Biochemist: The target is an LGFP repeat-containing protein from Actinomycetes, possibly just one domain: GYGVPTTNELATPDRVGRYNHFSGGASIYWTPTTGAHAVQGRIRDLWAQLGWETGSLGYPTSDEKATADGEGRQNTFSNGAVVWAPAGGAHAVVGSIYKRYAELGGVASKLGYPTSNEVAATGGRASTFQHGKITWNATTGKTTVTYK

The starting design is a 92-residue minibinder: MSLEELVEKVKKEIEDFLKELDPEVEIVVTPYEYDENSLALLIQLTILSKEGELERIEYNYPFPKNATEEQLRAIAEDGKREIRKAVEKYRQ

Predicted starting complex, target first:
């Protein structure tokens, strides 16, 4: 369980959805299109740091679940995912880089777990993974995957 | 010509470019449906570097299903530039 609510149900700042925070460290967010989903633990901490629903990730679109290898945890969001690994912690993958990562199979892909949040790179953005990296070129829309 | 025909022509152009540049580098160029409104051209390189290591690089070029010939030409030229850079980096 999540403990007891520490807030009444509130409108989100963007007025699209509703949310509650709970004493166990979880938050439940709801919109008409996403449904209700809980975000907790290290994933919630990173999502909050990145601006909650108004940040780059948007609203949660799944509950927390095990990664394909059973070793980590993840939540999906409107514009990406946060993936937590026991050794490396939680990292966000967003936007076009996330779309490519998901298409490749996410954690189950040859890239493995993300090892960075998305960062600025020459001409676009980059994310690093256990076994490679993905860059995105803002001019062309191209993603480039390099495997280690 | 149809979009399908143009995409196949661009695929062959990129493949032929690499074969002339360095026939020992493997290339696969794959058109595919990217999402409801888009196609993409995936260029996959496998390069045996001068240090004897296998380097694998993918370039993914999404484009709208109503893309113009000019847009597809731009993809072909960018793809050839990227291929040349990769070959020069790992095979020189």
């Amino acid at each position: 369980g999540y403990g007891v609510p520490t807030t009444n149900e509130l409108a989100t700042p963007d007025r699209v959805g509703r949310y509650n925070h709970f004493s166990g460290g979880a938050s439940i967010y709801w919109t008409p299109t996403t449904g209700a989903h809980a975000v907790q633990g290290r994933i919630r901490d990173l999502w909050a740091q990145l601006g909650w629903e108004t940040g780059s990730l948007g609203y949660p679109t799944s509950d927390e679940k095990a990664t394909a290898d059973g070793e980590g945890r993840q939540n999906t969001f409107s514009n990406g995912a946060v993936v937590w690994a026991p050794a490396g912690g939680a990292h966000a993958v967003v936007g076009s880089i996330y779309k490519r990562y998901a298409e490749l199979g996410g954690v189950a892909s040859k890239l493995g777990y993300p090892t960075s949040n998305e960062v600025a790179a020459t001409g676009g953005r980059a994310s690093t993974f256990q076994h490679g990296k993905i860059t995105w070129n803002a001019t062309t829309g191209k993603t480039t995957v390099t495997y280690k | 010509m149809s979009l399908e025909e143009l995409v196949e022509k661009v695929k062959k152009e990129i493949e032929d470019f690499l074969k002339e540049l360095d026939p020992e580098v493997e290339i696969v160029v794959t058109p595919y449906e990217y999402d409801e409104n888009s196609l993409a051209l995936l260029i996959q390189l496998t390069i045996l570097s001068k240090e004897g290591e296998l380097e694998r690089i993918e370039y993914n070029y999404p484009f709208p299903k109503n893309a113009t010939e000019e847009q597809l030409r731009a993809i072909a030229e960018d793809g050839k530039r990227e291929i040349r850079k990769a070959v020069e980096k790992y095979r020189q």

How does it sit?

Structural biologist: Every structure and outcome here is computed, and none has been measured. The binder's third strand pairs with a target strand, making backbone hydrogen bonds to Thr143, Val145 and Tyr147. Binder side chains also reach Lys99, Arg100 and Glu103 on the target's helical surface, while Asp78 and Glu82, on the binder's second helix, form salt bridges with target Lys142. Any residue numbered above 92 is the target's.

Biochemist: The first mutant changes tyrosine 34 to glycine and isoleucine 57 to methionine. Tyr34, on the first strand, rests against target Lys99; Ile57, on the third, grazes Thr144, Val145 and Thr146. Would binding suffer?

Structural biologist: Yes, predicted binding suffers badly, and no reliable pose emerges. Glycine removes the side chain and may loosen the strand, though methionine could share the blame.

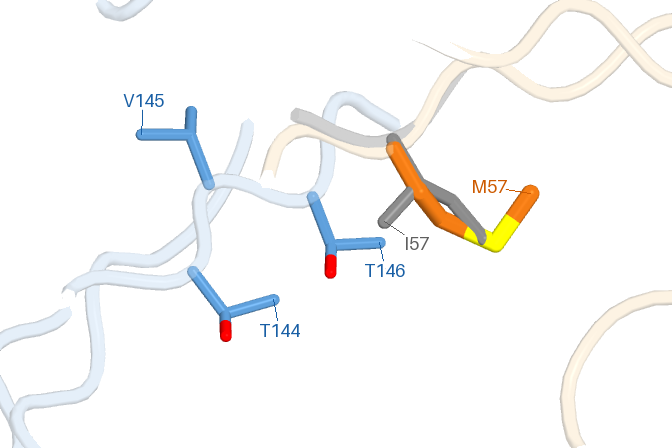
Isoleucine 57 to methionine, overlaid on the parent's pose by target Thr144, Val145 and Thr146, with old side chains gray, new ones orange and target residues blue. Each close-up shows one of several predicted models, with close polar atoms joined by dashes; the text goes by what most predictions agree on, which may be fewer bonds.

Biochemist: How is binding affected by tyrosine 32 to valine with arginine 56 to lysine? Tyr32 hydrogen-bonds to target Glu103. Arg56 lies against Tyr147, bonded to its backbone, near the like-charged Lys110.

Structural biologist: Very negatively, in the prediction, with no convincing placement. Valine's side chain cannot hydrogen-bond, and lysine lacks arginine's flat end for packing on a ring. Either could matter.

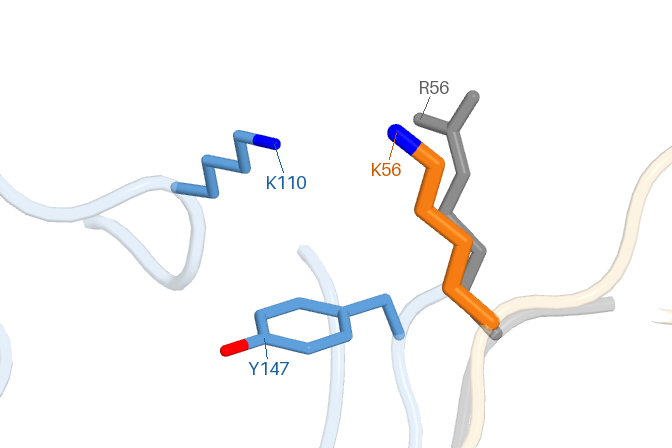
Arginine 56 to lysine, overlaid on the parent's pose by target Lys110 and Tyr147.

Biochemist: Take tyrosine 32 to lysine, asparagine 60 to leucine and arginine 91 to leucine. Tyr32 meets Glu103, Asn60 touches Arg100 and bonds to Thr143's backbone, and Arg91, in a loop, has no steady target contact. I claim this beats the parent. Agree?

Structural biologist: Disagree; it is predicted to bind far worse. Without a trustworthy pose, the contacts cannot single out a cause.

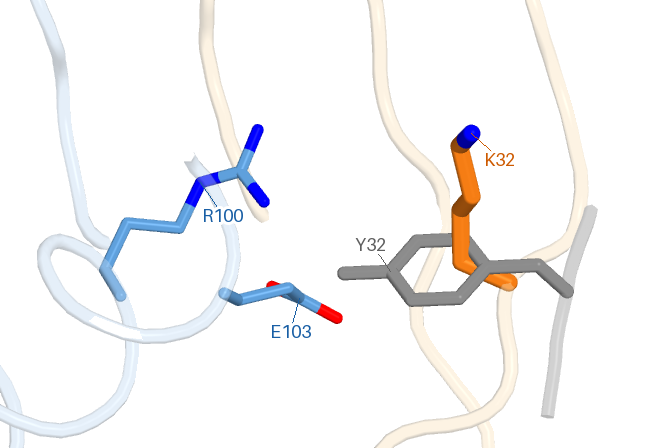
Tyrosine 32 to lysine, overlaid on the parent's pose by target Arg100 and Glu103.

Biochemist: Now asparagine 60 to leucine comes with lysine 9 to arginine and arginine 73 to glutamine, two helix positions without steady target contacts. Does that sacrifice binding strength?

Structural biologist: No, predicted strength improves, and this becomes the parent. Leu60 keeps both of asparagine's contacts. Binder Pro62 now touches Gly141, while Glu58 loses a hydrogen bond to Tyr147 and Tyr59 leaves Lys142. Leucine may suit the hydrocarbon stretch of Arg100, but three things changed together.

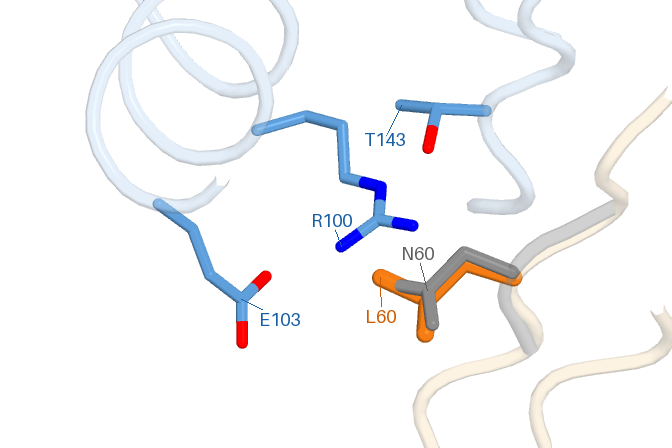
Asparagine 60 to leucine, with target Arg100, Glu103 and Thr143.

Biochemist: Consider tyrosine 32 to lysine with glutamate 55 to histidine. Tyr32 still hydrogen-bonds to Glu103; Glu55 makes no lasting target contact. True or false: this binds less tightly than the parent.

Structural biologist: False; it is predicted to bind more tightly, so both mutations stay. Lys32 forms a salt bridge with Glu103, plausibly outweighing its closeness to positive Arg100 and the loss of binder Asp35's bridge to Lys99. His55 remains out of contact. Lys32 and Leu60 both appeared in the third mutant, so its failure may reflect Leu91 or the different background.

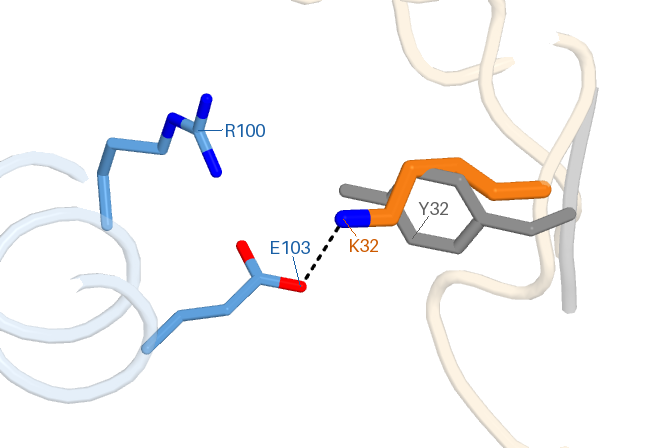
Tyrosine 32 to lysine, with target Arg100 and Glu103.

Biochemist: Could isoleucine 57 to methionine with glutamate 58 to aspartate weaken the interaction? Ile57 brushes the target strand. Glu58 forms a salt bridge with Arg100, bonds to Val145's backbone and leans on Tyr147.

Structural biologist: Yes, it likely weakens it greatly. Asp58 keeps the bridge and backbone bond but loses the Tyr147 packing, so length may matter as well as charge. Met57, which no longer brushes Thr144, may contribute too.

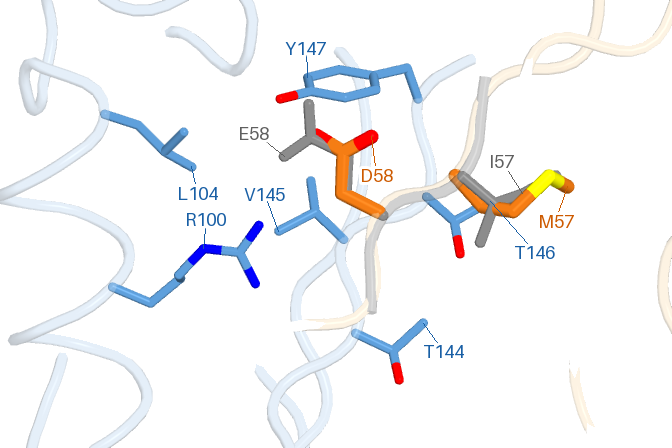
Glutamate 58 to aspartate and isoleucine 57 to methionine, with target Arg100, Leu104 and Thr144 through Tyr147.

Biochemist: Suppose we change valine 7 to isoleucine and leucine 60 to asparagine. Val7, in the first helix, has no steady target contact; Leu60 meets Arg100 and Thr143. Would binding suffer?

Structural biologist: Yes, heavily, by the prediction. Asn60 makes the same contacts and Ile7 gains none, so contacts don't explain it. The result fits a preference for leucine at 60, without isolating it.

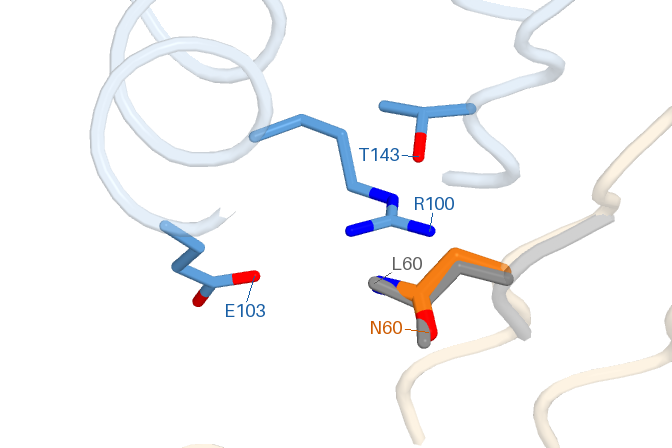
Leucine 60 to asparagine, with target Arg100, Glu103 and Thr143.

Biochemist: How is binding affected by glutamate 58 to arginine with tyrosine 61 to asparagine? Glu58 pairs with Arg100, and Tyr61 lies against target Lys142.

Structural biologist: Predicted binding falls sharply, leaving no dependable pose. Arg58 would face another positive charge, and asparagine offers Lys142 much less surface than a ring does.

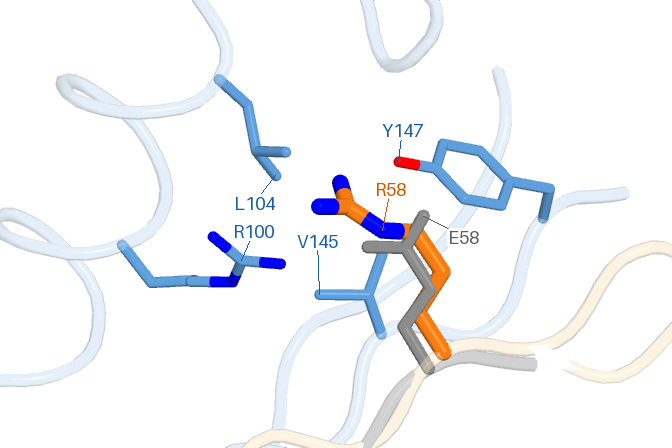
Glutamate 58 to arginine, overlaid on the parent's pose by target Arg100, Leu104, Val145 and Tyr147.

Biochemist: Glu58 and Leu60 both touch Arg100. My claim is that glutamate 58 to asparagine with leucine 60 to threonine makes a better binder. Agree?

Structural biologist: Disagree; it is expected to bind much worse, and its placement is uncertain. Arg100 would lose a charge partner and a nonpolar neighbor at once, which may be why.

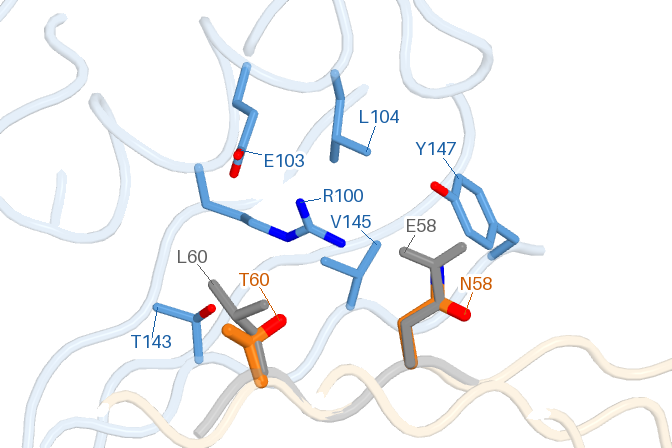
Glutamate 58 to asparagine and leucine 60 to threonine, overlaid on the parent's pose by target Arg100, Glu103, Leu104, Thr143, Val145 and Tyr147.

Biochemist: Do tyrosine 34 to tryptophan, arginine 56 to lysine and tyrosine 61 to phenylalanine together sacrifice strength? The old residues lie against Lys99, Tyr147 and Lys142, respectively.

Structural biologist: Yes, much of the predicted strength goes, along with any clear pose. Each swap looks conservative, but tryptophan adds bulk, lysine offers less flat surface and phenylalanine drops a hydroxyl. Their effects cannot be separated.

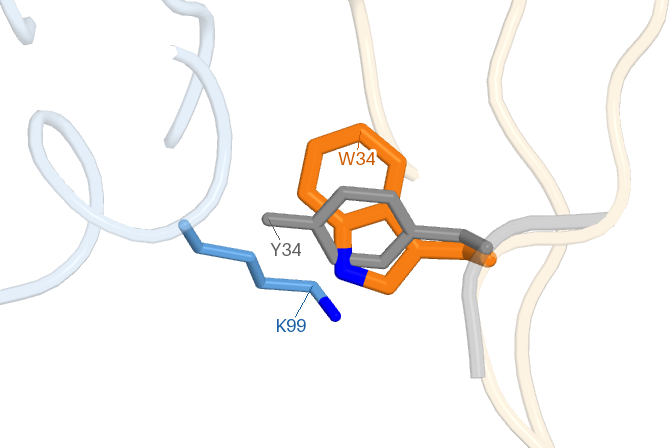
Tyrosine 34 to tryptophan, overlaid on the parent's pose by target Lys99.

Biochemist: Next come tyrosine 61 to arginine, proline 62 to valine and aspartate 78 to leucine. Tyr61 and Asp78 both engage Lys142, and Pro62 touches Gly141. True or false: this binds less tightly.

Structural biologist: True, far less tightly in the model, which finds no secure pose. Lys142 would lose an acidic partner and gain a positive neighbor, and removing proline may relax the strand's end.

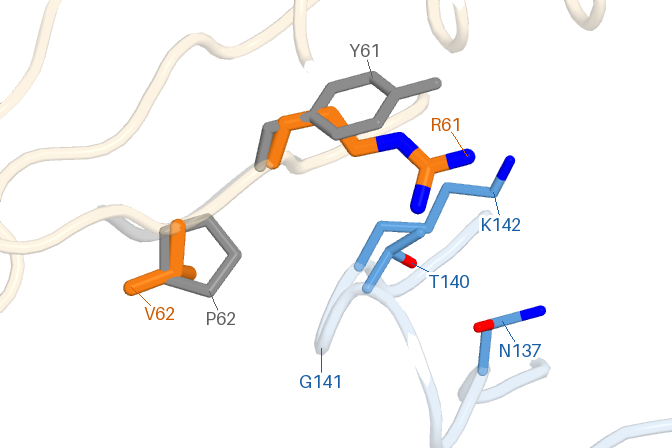
Proline 62 to valine and tyrosine 61 to arginine, overlaid on the parent's pose by target Asn137, Thr140, Gly141 and Lys142.

Biochemist: Could isoleucine 57 to threonine, glutamate 58 to tyrosine and tyrosine 61 to glutamate weaken the interaction? Ile57 skims the target strand, Glu58 holds Arg100, and Tyr61 flanks Lys142.

Structural biologist: Yes, it likely weakens it severely, and no credible complex results. Glu61 might attract Lys142, but that may not repay losing both the ring there and the salt bridge to Arg100.

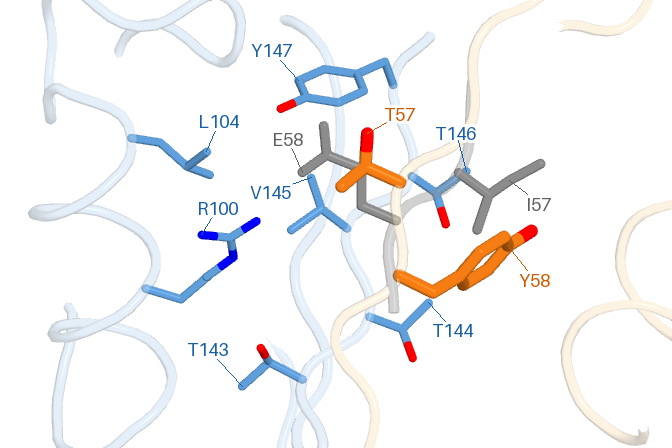
Glutamate 58 to tyrosine and isoleucine 57 to threonine, overlaid on the parent's pose by target Arg100, Leu104 and Thr143 through Tyr147.

Biochemist: Would binding suffer with tyrosine 34 to tryptophan and glutamate 82 to phenylalanine? Tyr34 rests on Lys99, and Glu82 forms a salt bridge with Lys142.

Structural biologist: Yes, the predicted loss is large, and the pose is unresolved. Phenylalanine cannot make that bridge, and tryptophan may fit poorly beside Lys99.

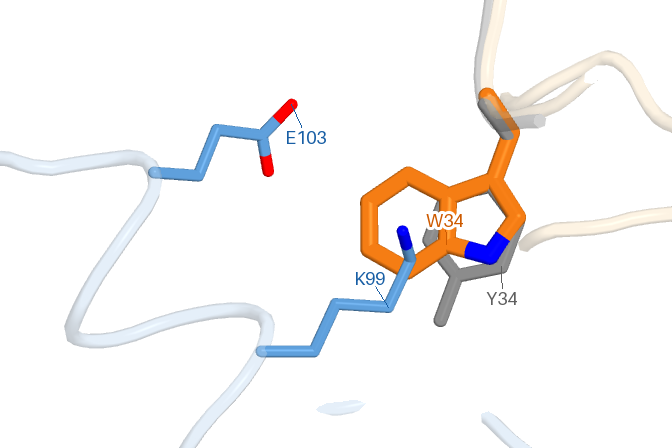
Tyrosine 34 to tryptophan, overlaid on the parent's pose by target Lys99 and Glu103.

Biochemist: How is binding affected by tyrosine 34 to asparagine with glutamine 44 to glutamate? Tyr34 again starts against Lys99; Gln44, on the second strand, has no steady target contact.

Structural biologist: Positively, according to the prediction, and this is the new parent. Asn34 hydrogen-bonds to Lys99, including through a backbone group, and Glu58 regains its hydrogen bond to Tyr147. A compact polar side chain may suit this spot better than glycine or a large ring. Glu44 makes no steady contact, though its charge could help.

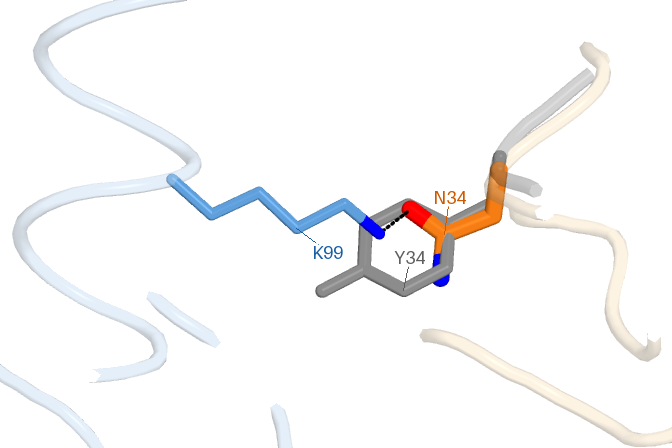
Tyrosine 34 to asparagine, with target Lys99.

Biochemist: Lys32 pairs with Glu103, and Glu58 with Arg100. I claim lysine 32 to methionine with glutamate 58 to glutamine improves on the parent. Agree?

Structural biologist: Disagree; predicted binding is far worse, with no settled pose. Both replacements keep roughly the same size but drop the charge, suggesting that one or both salt bridges matter.

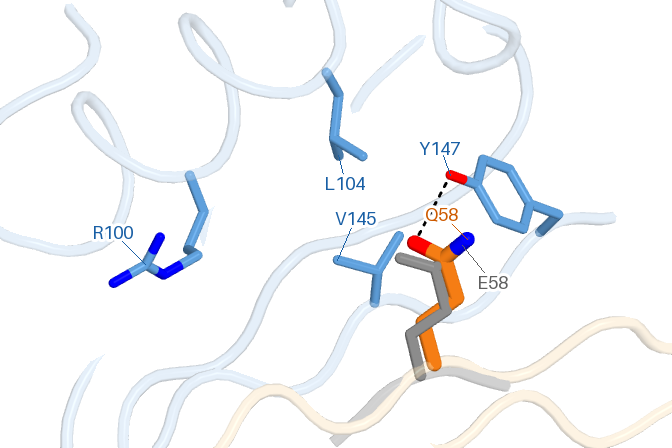
Glutamate 58 to glutamine, overlaid on the parent's pose by target Arg100, Leu104, Val145 and Tyr147.

Biochemist: Does leucine 42 to lysine with leucine 60 to isoleucine sacrifice strength? Leu42, on the second strand, just grazes Arg100. In this parent, Leu60's only steady contact is its backbone bond to Thr143.

Structural biologist: Yes, predicted strength drops, and the parent stands. Ile60 keeps that bond and packs against Arg100, but Lys42 has no steady contact, and Asn34 loses one hydrogen bond to Lys99. Added positive charge near Arg100 may be unwelcome, or isoleucine's branching may fit less well.

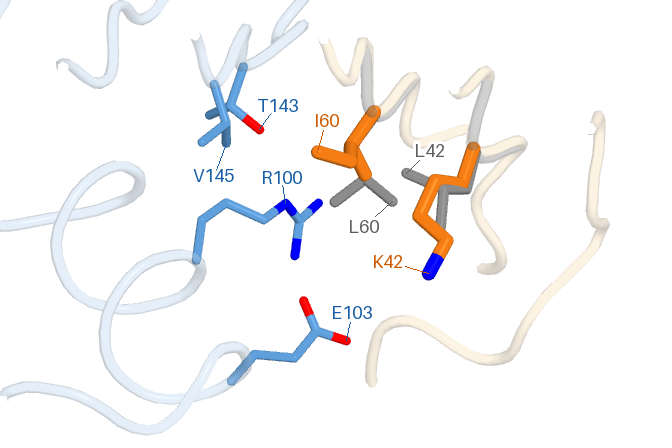
Leucine 60 to isoleucine and leucine 42 to lysine, with target Arg100, Glu103, Thr143 and Val145.

Biochemist: Which design comes out best overall?

Structural biologist: The one carrying Arg9, Lys32, Asn34, Glu44, His55, Leu60 and Gln73. It has a confidently modelled interface and is predicted to bind far better than the start: MSLEELVERVKKEIEDFLKELDPEVEIVVTPKENDENSLALLIELTILSKEGELHRIEYLYPFPKNATEEQLQAIAEDGKREIRKAVEKYRQ

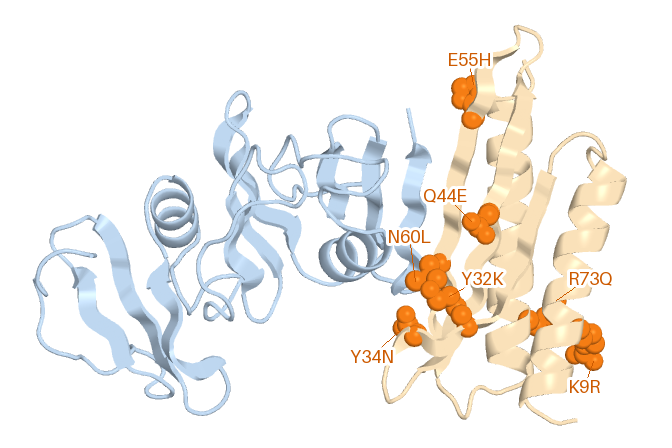
The final complex, with the target pale blue, the binder pale orange and side chains that differ from the start as orange spheres.

Biochemist: So what does this target want from a binder?

Structural biologist: The predictions favor a strand whose backbone at 56, 58 and 60 pairs with target Tyr147, Val145 and Thr143. Along it, they favor arginine at 56 against Tyr147, glutamate at 58 reaching both Arg100 and Tyr147, leucine at 60, and tyrosine at 61 against Lys142, with Tyr59 and Pro62 covering Thr144 and Gly141. Around it, they favor lysine at 32 for Glu103, a small polar asparagine at 34 for Lys99, and acids at 78 and 82 for Lys142.

They argue against shortening, neutralizing or reversing Glu58, putting glycine or tryptophan at 34, and stripping Lys142 of its ring or acidic partners. Every mutant combines mutations, so each preference is an inference.